# Reading an antibody interface with an S24/S26 peptidase domain protein

The target is a peptidase S24/S26A/S26B/S26C domain-containing protein from Epsilonproteobacteria, possibly a single domain of it: MDFEKIIEKIKDIISNEIGDRKVLNKDVANALNLTPENLSILKKRNKIPFKEIAFFCAKRKISINWLLFDQTIDSIADETEKFSQIRYFKDINASAGGGAINFDENYEILYIDKKIIDKNLDAINVIGDSMEPTLKDGNIIFIDRNDKNIINGGIFVISTNAGVFVKRLNLKSNGEIEIISDNSIYPKERVKPEEINVIGKVVGKLEI

The starting binder is an antibody Fv: VH: QITLKESGPTLVKPTQTLTLTCTVSGFSVDVYNIHWIRQPPGKALEWLGVIGANGKTSYNAAFMSRLTITKDNSKNQVVLTMNNMDPVDTATYYCARSEFMSSYFDYWGQGTLVTVSS VL: DIQMTQSPSSLSASVGDRVTITCKASQDISINLAWYQQKPGKAPKLLIYDAKIRDTGVPDRFSGSGYGTDFTFTISSLQPEDIATYFCQQYKSKPLTFGQGTKLEIK

Predicted starting complex, target first:
Amino acid sequence: MDFEKIIEKIKDIISNEIGDRKVLNKDVANALNLTPENLSILKKRNKIPFKEIAFFCAKRKISINWLLFDQTIDSIADETEKFSQIRYFKDINASAGGGAINFDENYEILYIDKKIIDKNLDAINVIGDSMEPTLKDGNIIFIDRNDKNIINGGIFVISTNAGVFVKRLNLKSNGEIEIISDNSIYPKERVKPEEINVIGKVVGKLEI
Amino acid sequence: QITLKESGPTLVKPTQTLTLTCTVSGFSVDVYNIHWIRQPPGKALEWLGVIGANGKTSYNAAFMSRLTITKDNSKNQVVLTMNNMDPVDTATYYCARSEFMSSYFDYWGQGTLVTVSS
Amino acid sequence: DIQMTQSPSSLSASVGDRVTITCKASQDISINLAWYQQKPGKAPKLLIYDAKIRDTGVPDRFSGSGYGTDFTFTISSLQPEDIATYFCQQYKSKPLTFGQGTKLEIK
């Protein structure tokens, strides 16, 4: 698999978006969320940035199989019936260690094949190690905001007056909620239901 | 207990600057976004703008030339400044917080009526 | 800007009636719609977010549905304390915009 060939396809796609001007390597880098320097290094080493390419494709409803493998099965048609919409908040991070949370209301829509994800989900980043080995720093987690019922052992995104966290939850018989970090060096906590806001259930992750 | 409370003058003369303070309790403005919304008497709510947890602001284009939202994280306060007030700006002014991923308002202040007249 | 159009603008119903209010967006907003109740002289109160999810403590008689541009808010059995004005709000994009409201009265 030749990254130079993939870059030429990316240039063709970007050319359709920006109209009259010549597509530069910096335009490719920007579209892949890379610096021009990093793109140059990856090209020289023939090292394919699969995560960045996957997001490039998902933002544009482009078949990754066509882009990577020249497969001609990408359908002409019916884009809305074949894709789920994911709101990706690239500047929102779920903290494991009580660190500060940066919020940005801005999101991008990612179009994911319904065979992979058949729901409209939200996505945010994980920061910290409190959910290791289950979730690692830098993972992207997918959240079903329609599922807020605590089923014991489920992983949820929650918010408190201290921030946004991703944790395993247990509902205790006395009505309290046990907050569990999968990394055992972090202590369990108990809270009353009114002390947290359950944002939604974690239903998947993306790991490099 | 999560609360928001608007404070400031209730009467402002035309051309003057309105300054309103939203004081919050039970949560941090470092974590949640704070919006300003107004409701003219008998009319629909109008979104004015937001200051995010990260300090970024976004304003409704209809007001952005006159509007500034700032915050003081140490005091847990958000300040609305609106220049060159006019009688059509008479409204109840609310601060409200939004959930971190979606701009719906789970908690609102009680509102303060600001009358702009001579 | 995304315009939100509510129907009807006012409604009179009896206790126990099923009440339906609609909200139409001028553009596709997916599920990014909330419903609020505002009683006279009070701030709005969140009832429904993400088109169909009840906020904590909101009674089961309140429900929402819809996707894209057409949304419905329902009170399954009207109670005396439900006298209020009801608003929809989109949060797909800025500026955030509200419906003009539906004033609900009890006969």

Binder residues carry HC (heavy chain) or LC (light chain), and unprefixed residues belong to the target. Numbering is sequential along each chain and follows no antibody scheme.

The site spans strands and loops, mixing nonpolar residues such as F89, F103 and I199 with charged ones such as R87, D104, E105 and R145. The starting binder lays CDR-H3 against it, with further contacts from both chains.

All structures and outcomes here are computed, so every change in binding is a prediction, never a measurement. Each step compares a variant with the running best, initially the starting binder.

## Step 1: HC A53Y

Problem: Would HC A53Y be a predicted gain or loss for binding?

Solution: A loss, so the starting binder stays. HC A53, in CDR-H2, has no stable contact with the target, and with tyrosine the binder cannot be placed reliably. The ring may be too bulky here, but there are no dependable contacts to confirm that.

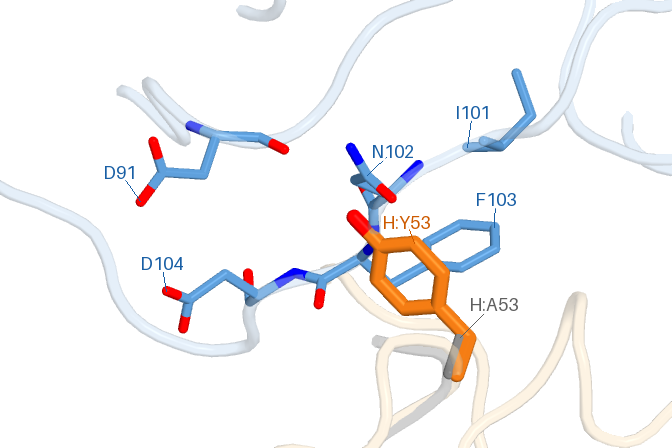
HC A53Y is laid onto the earlier pose, with the old side chain gray, the new one orange, and target residues including I101, F103 and D104 blue. Only one of the repeated predictions is pictured each time, with dashes for its possible hydrogen bonds; only those that persist from model to model count as bonds in the text.

## Step 2: LC N32L

Problem: Up, down or flat: predicted binding after LC N32L?

Solution: Up, and this variant becomes the running best. In CDR-L1, the asparagine's hydrogen bond to R87 gives way to leucine packing against the same residue. HC V31 also gains contact with N197. Arginine offers a hydrocarbon stem and a flat face as well as a charge, which may explain why a nonpolar neighbour suits it.

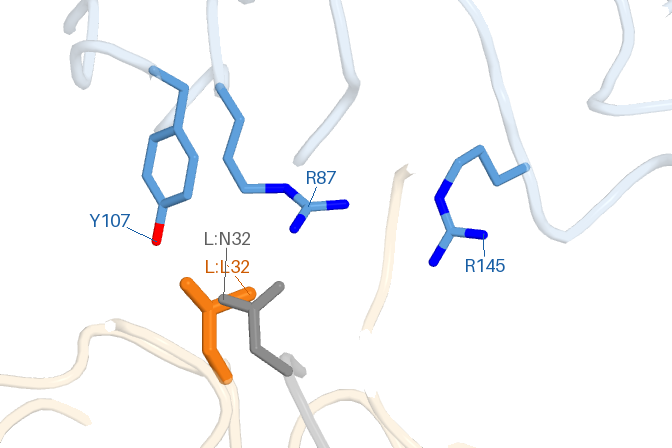
LC N32L is shown with target R87, Y107 and R145.

## Step 3: HC F100I

Problem: How does HC F100I affect the computed favourability of binding?

Solution: It rises greatly, and the mutation is carried forward. Phenylalanine at this CDR-H3 position lies against F103, S159, V164 and I199. Isoleucine concentrates its packing on I199, while HC V31 gains a backbone hydrogen bond to S159. The smaller, branched side chain plausibly lets the neighbouring loop settle better. Touching more residues need not mean fitting better.

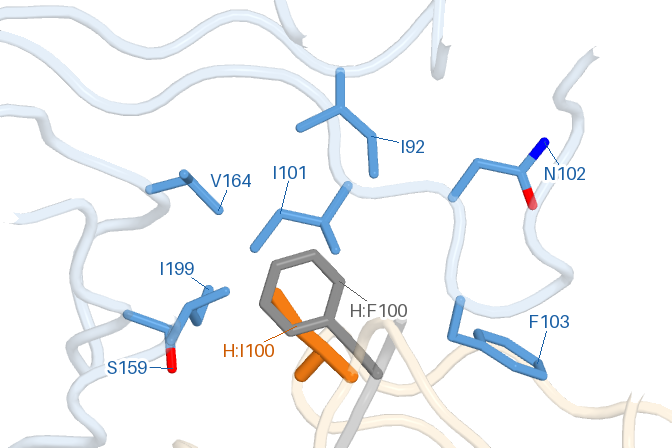
HC F100I is shown with target F103, S159, V164 and I199.

## Step 4: HC V31T

Problem: Is the binder predicted to be weaker, stronger or equivalent with HC V31T?

Solution: Weaker, so valine stays. HC V31, in CDR-H1, rests against T160, I196 and N197, and its backbone bonds to S159. Threonine instead touches S159 and T160 and bonds through its backbone to N197, which also gains a hydrogen bond from HC E99. The shapes are similar, so the cost may come from replacing a methyl with a hydroxyl and losing I196.

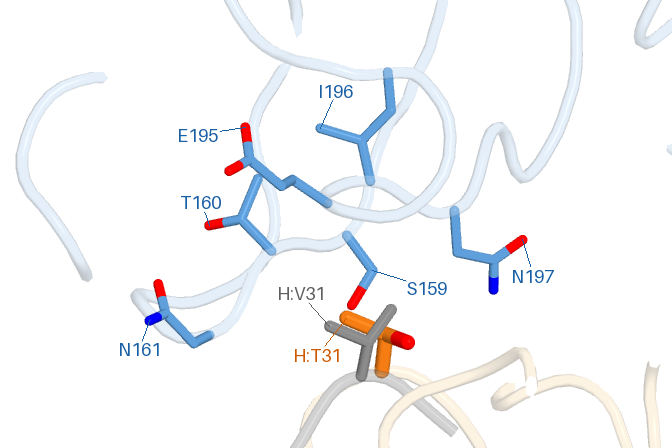
HC V31T is shown with target S159, T160, I196 and N197.

## Step 5: HC V31A

Problem: Would HC V31A be a gain or a loss for modelled binding?

Solution: A large loss, and the running best stands. Of valine's contacts with S159, T160, I196 and N197, alanine retains only N197. LC K92 also stops packing against Y107. A lone methyl seems too short to fill the space that valine occupies.

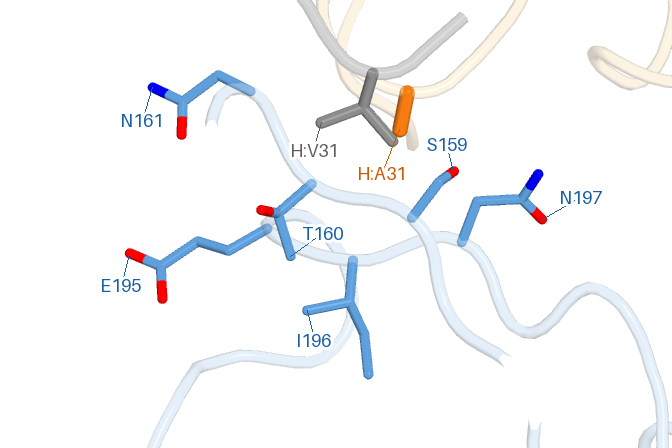
HC V31A is shown with target S159, T160, I196 and N197.

## Step 6: HC E99L

Problem: Does expected binding go up, go down or stay flat after HC E99L?

Solution: Sharply down, so glutamate stays. HC E99, in CDR-H3, forms a salt bridge with K148, whereas the leucine variant has no trustworthy placement on the target. Leucine cannot pair with lysine's charge, which suggests that the bridge helps position the loop.

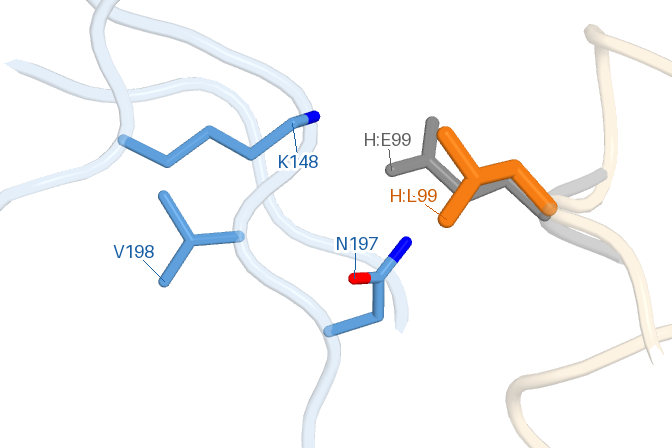
HC E99L is laid onto the earlier pose beside target K148, N197 and V198.

## Step 7: LC L32D

Problem: What does LC L32D do to the predicted favourability of binding?

Solution: It goes down, and leucine is retained. Leucine lies against R87 and Y107. Aspartate forms a salt bridge with R87 and both touches and hydrogen-bonds to Y107. New contacts also appear at R145 and I109, but HC M101 and HC S102 lose their hydrogen bonds to R87, and HC V31 leaves I196.

Aspartate may compete with CDR-H3 for the arginine. Since asparagine also trails leucine, this position appears to prefer nonpolar packing.

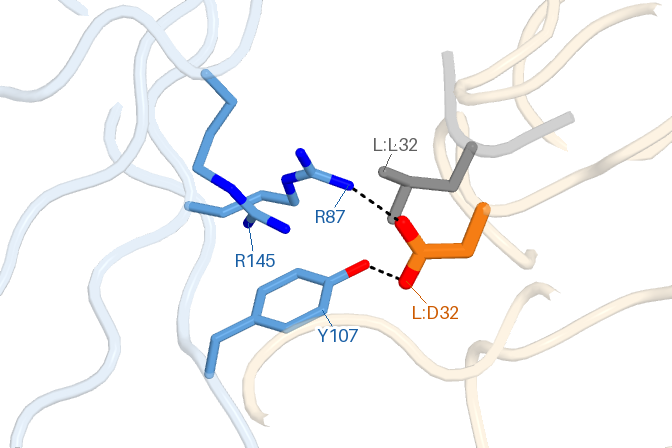
LC L32D is shown with target R87, Y107 and R145.

## Step 8: HC D30T

Problem: Is the binder expected to be weaker, stronger or equivalent with HC D30T?

Solution: Stronger, and the mutation joins the running best. Both side chains at this CDR-H1 position rest against N161, so the local contacts do not explain the gain. Elsewhere, framework residue LC Y67 acquires a hydrogen bond to E81. That bond may help, as may the lower cost of shielding an uncharged side chain from water.

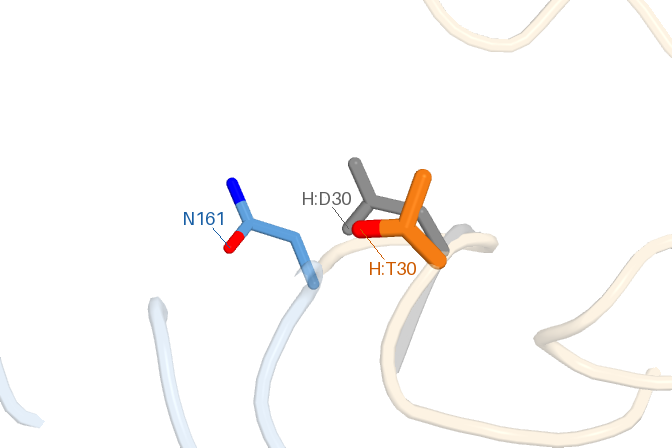
HC D30T is shown with target N161.

## Step 9: LC D50Y

Problem: Would LC D50Y be a computed gain or loss for binding?

Solution: A large loss, so aspartate stays. LC D50, in CDR-L2, makes a salt bridge with R145, and the tyrosine variant yields no reliable complex. The mutation removes a complementary charge and adds a bulky ring, and either could be responsible.

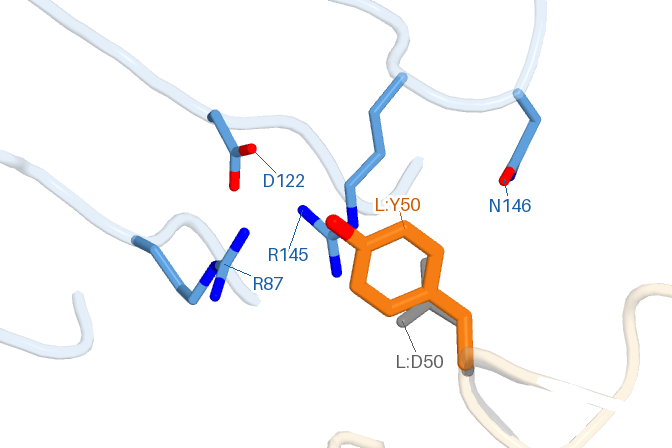
LC D50Y is laid onto the earlier pose beside target R87, D122, R145 and N146.

## Step 10: HC S102G

Problem: Up, down or flat: modelled binding after HC S102G?

Solution: Down, and serine is kept. HC S102, in CDR-H3, hydrogen-bonds to R87, while glycine makes no lasting contact. LC Y67 also loses its packing against E81. A new hydrogen bond from LC Y49 to N146 and a salt bridge from LC K94 to E105 do not compensate. The missing hydroxyl and a looser backbone are both plausible costs.

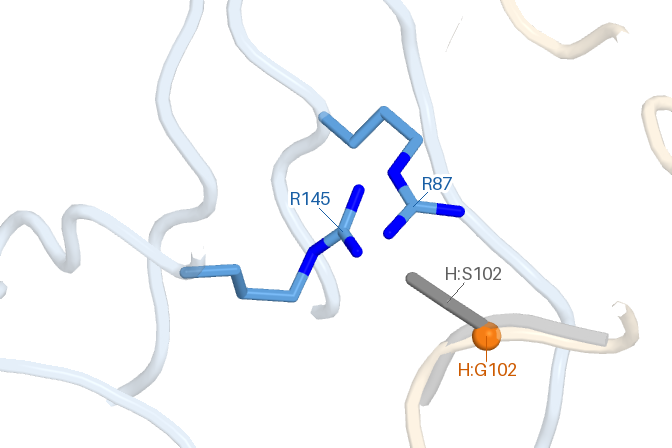
HC S102G is shown with target R87 and R145.

## Step 11: HC S102Y

Problem: How is the predicted favourability of binding affected by HC S102Y?

Solution: It falls steeply, leaving the running best unchanged. In place of serine's bond to R87, tyrosine presses against R87, F89, D122 and R145 and hydrogen-bonds to D122. HC Y104 and LC Y49 also gain contact with R145. However, HC M101 loses its backbone bond to R87 and its contact with D122, and HC V31 loses its bond to S159. The ring appears to make its contacts at the expense of its neighbour's.

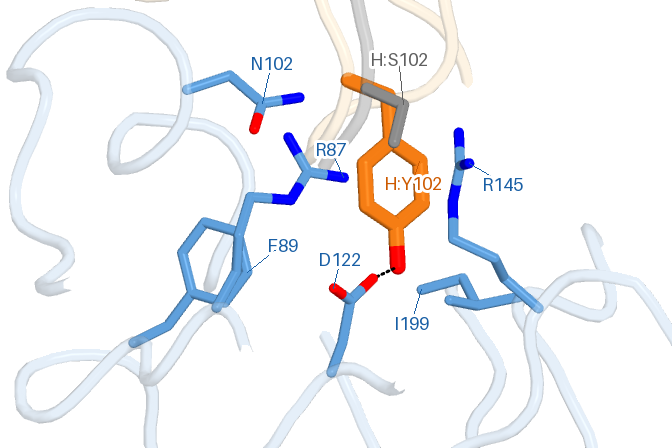
HC S102Y is shown with target R87, F89, D122 and R145.

## Step 12: HC M101H

Problem: Does HC M101H make for a weaker, stronger or equivalent predicted binder?

Solution: A much weaker one, so methionine stays. HC M101, in CDR-H3, lies against F89, D122 and I199, with its backbone bonded to R87. With histidine the binder shifts, and the side chain instead meets I62, F83 and the backbone of S63. HC I100 loses S159, and LC K94 loses its salt bridge to D104. A rigid, polar ring probably cannot follow the surface as flexible methionine does.

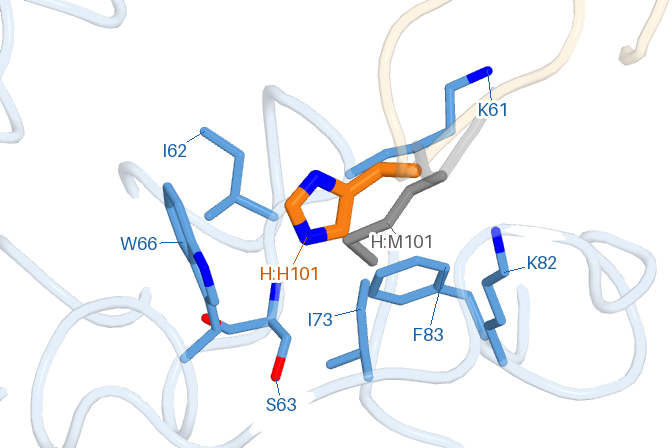
HC M101H is shown near target I62, S63 and F83, with the old binder laid onto the new pose.

## Step 13: HC V31S

Problem: Would HC V31S be an expected gain or loss for binding?

Solution: A large loss, and valine remains. Valine fits against S159, T160, I196 and N197, but serine only grazes S159, T160, N161 and N197. HC I100 also loses contact with S159. Serine and alanine both cost more than threonine does, suggesting that branched bulk matters most here, with nonpolar character adding to it.

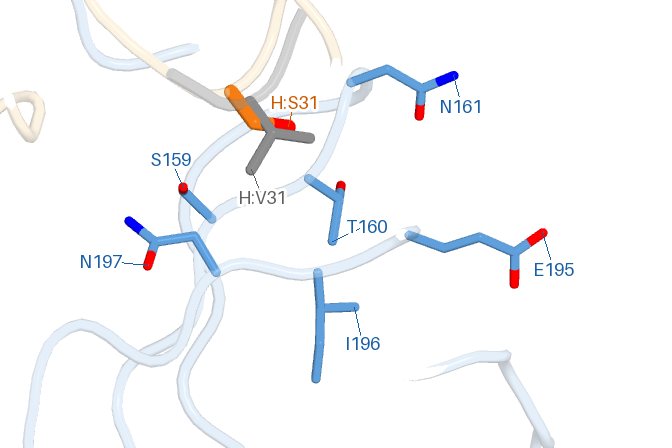
HC V31S is shown with target S159, T160, N161, I196 and N197.

## Step 14: LC I31D

Problem: Up, down or flat: computed binding after LC I31D?

Solution: Down, so isoleucine stays. LC I31, in CDR-L1, rests against N120, whereas aspartate forms a salt bridge with R145 and the binder shifts. New contacts appear at F103 and N146, and LC D28 replaces LC S30 as the partner of Q85. Meanwhile, HC V31 loses I196 and HC I100 loses S159. The new charge pair may pull the binder away from a better overall fit.

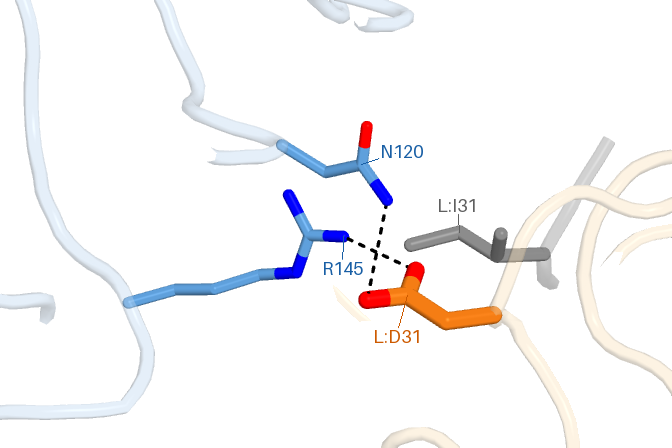
LC I31D is shown with target N120 and R145.

## Step 15: HC S102Q

Problem: What happens to the modelled favourability of binding with HC S102Q?

Solution: It goes down, and serine remains. Both residues hydrogen-bond to R87, so that contact alone does not explain the result. Contacts form at F103, N146 and I109, but HC V31 leaves I196 and LC Y67 lets go of E81. Taken with glycine and tyrosine, this suggests that the position needs a side chain both polar and small.

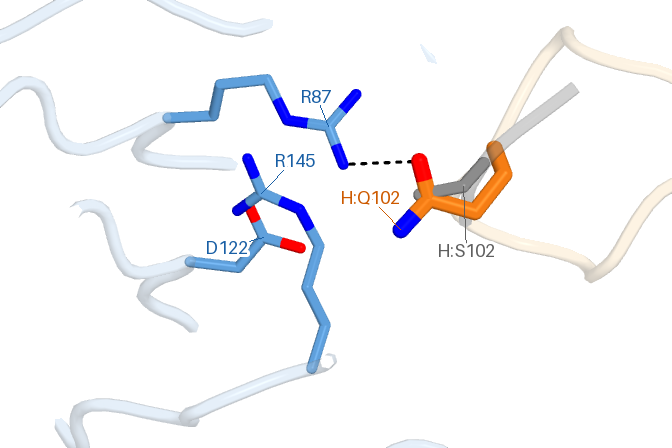
HC S102Q is shown with target R87, D122 and R145.

## Step 16: HC M101N

Problem: Is predicted binding weaker, stronger or equivalent after HC M101N?

Solution: Much weaker, and the running best stands. The binder adopts a different pose. In place of methionine's contacts with R87, F89, D122 and I199, asparagine touches F83 and hydrogen-bonds to K82 and the backbone of K61. Both polar replacements move the binder, which suggests that methionine's long nonpolar side chain anchors it.

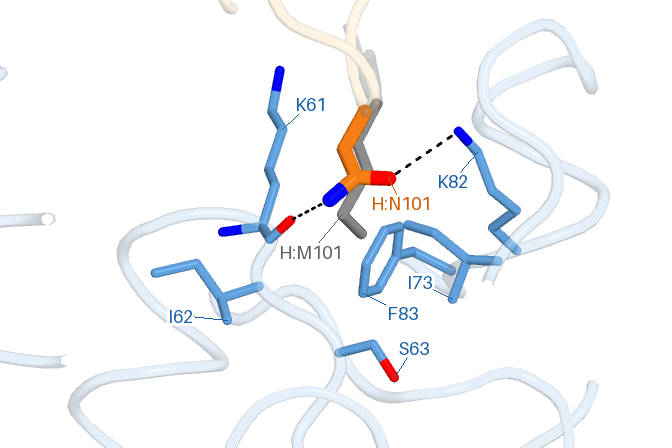
HC M101N is shown near target K61, K82 and F83, with the old binder laid onto the new pose.

## Step 17: HC N54F

Problem: Would HC N54F be a gain or a loss for predicted binding?

Solution: Neither, so the mutation is not carried forward. HC N54, in CDR-H2, touches G99, while phenylalanine reaches F103, G163 and V164. LC K94 switches its salt bridge from D104 to E105, and HC I100 loses S159. The added nonpolar packing may simply be offset by these rearrangements.

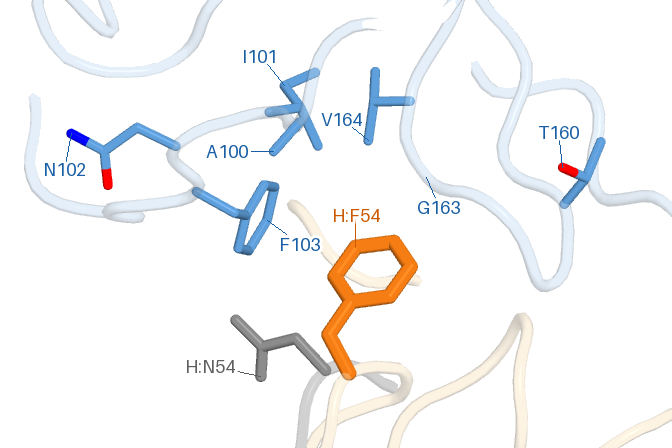
HC N54F is shown with target F103, G163 and V164.

## The overall best design

The best variant combines HC D30T/F100I with LC N32L. It is predicted to bind far better than the starting binder, and its interface is modelled with confidence.

Its sequence is: VH: QITLKESGPTLVKPTQTLTLTCTVSGFSVTVYNIHWIRQPPGKALEWLGVIGANGKTSYNAAFMSRLTITKDNSKNQVVLTMNNMDPVDTATYYCARSEIMSSYFDYWGQGTLVTVSS VL: DIQMTQSPSSLSASVGDRVTITCKASQDISILLAWYQQKPGKAPKLLIYDAKIRDTGVPDRFSGSGYGTDFTFTISSLQPEDIATYFCQQYKSKPLTFGQGTKLEIK

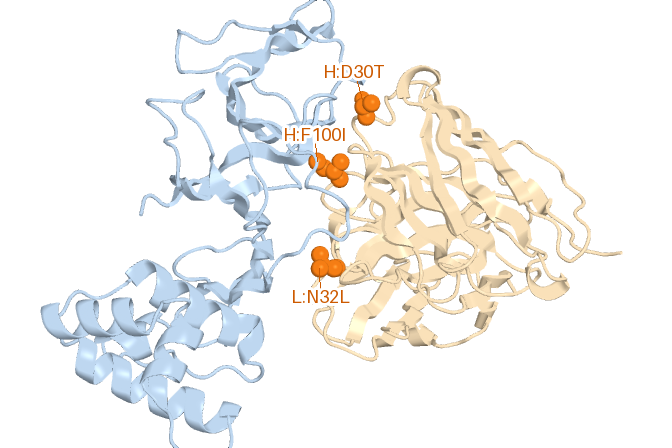
The whole complex shows the target in pale blue and the binder in pale orange, with the side chains of HC D30T/F100I and LC N32L as orange spheres.

## What this target wants from a binder

The predictions favour an interface built around CDR-H3, with a distinct chemistry at each position. HC E99 supplies an acid for K148, and HC I100 a compact, branched hydrophobe for I199. HC M101 extends a flexible nonpolar chain to F89, D122 and I199, while HC S102 offers a small hydrogen-bonding group to R87.

Around that core, they favour valine at HC 31 against S159, T160, I196 and N197, and threonine over aspartate at HC 30. On the light chain, they favour nonpolar residues at LC 31 and LC 32, and aspartate at LC 50 to pair with R145. HC 54 accepts either asparagine or phenylalanine.

They disfavour aromatic rings at HC 53, HC 100, HC 102 and LC 50, smaller or more polar residues at HC 31, polar replacements at HC 101, and removal of the acids facing K148 and R145. Adding aspartate at LC 31 or LC 32 is also disfavoured, even though a salt bridge forms. On this surface, a new contact has to be weighed against the ones it displaces.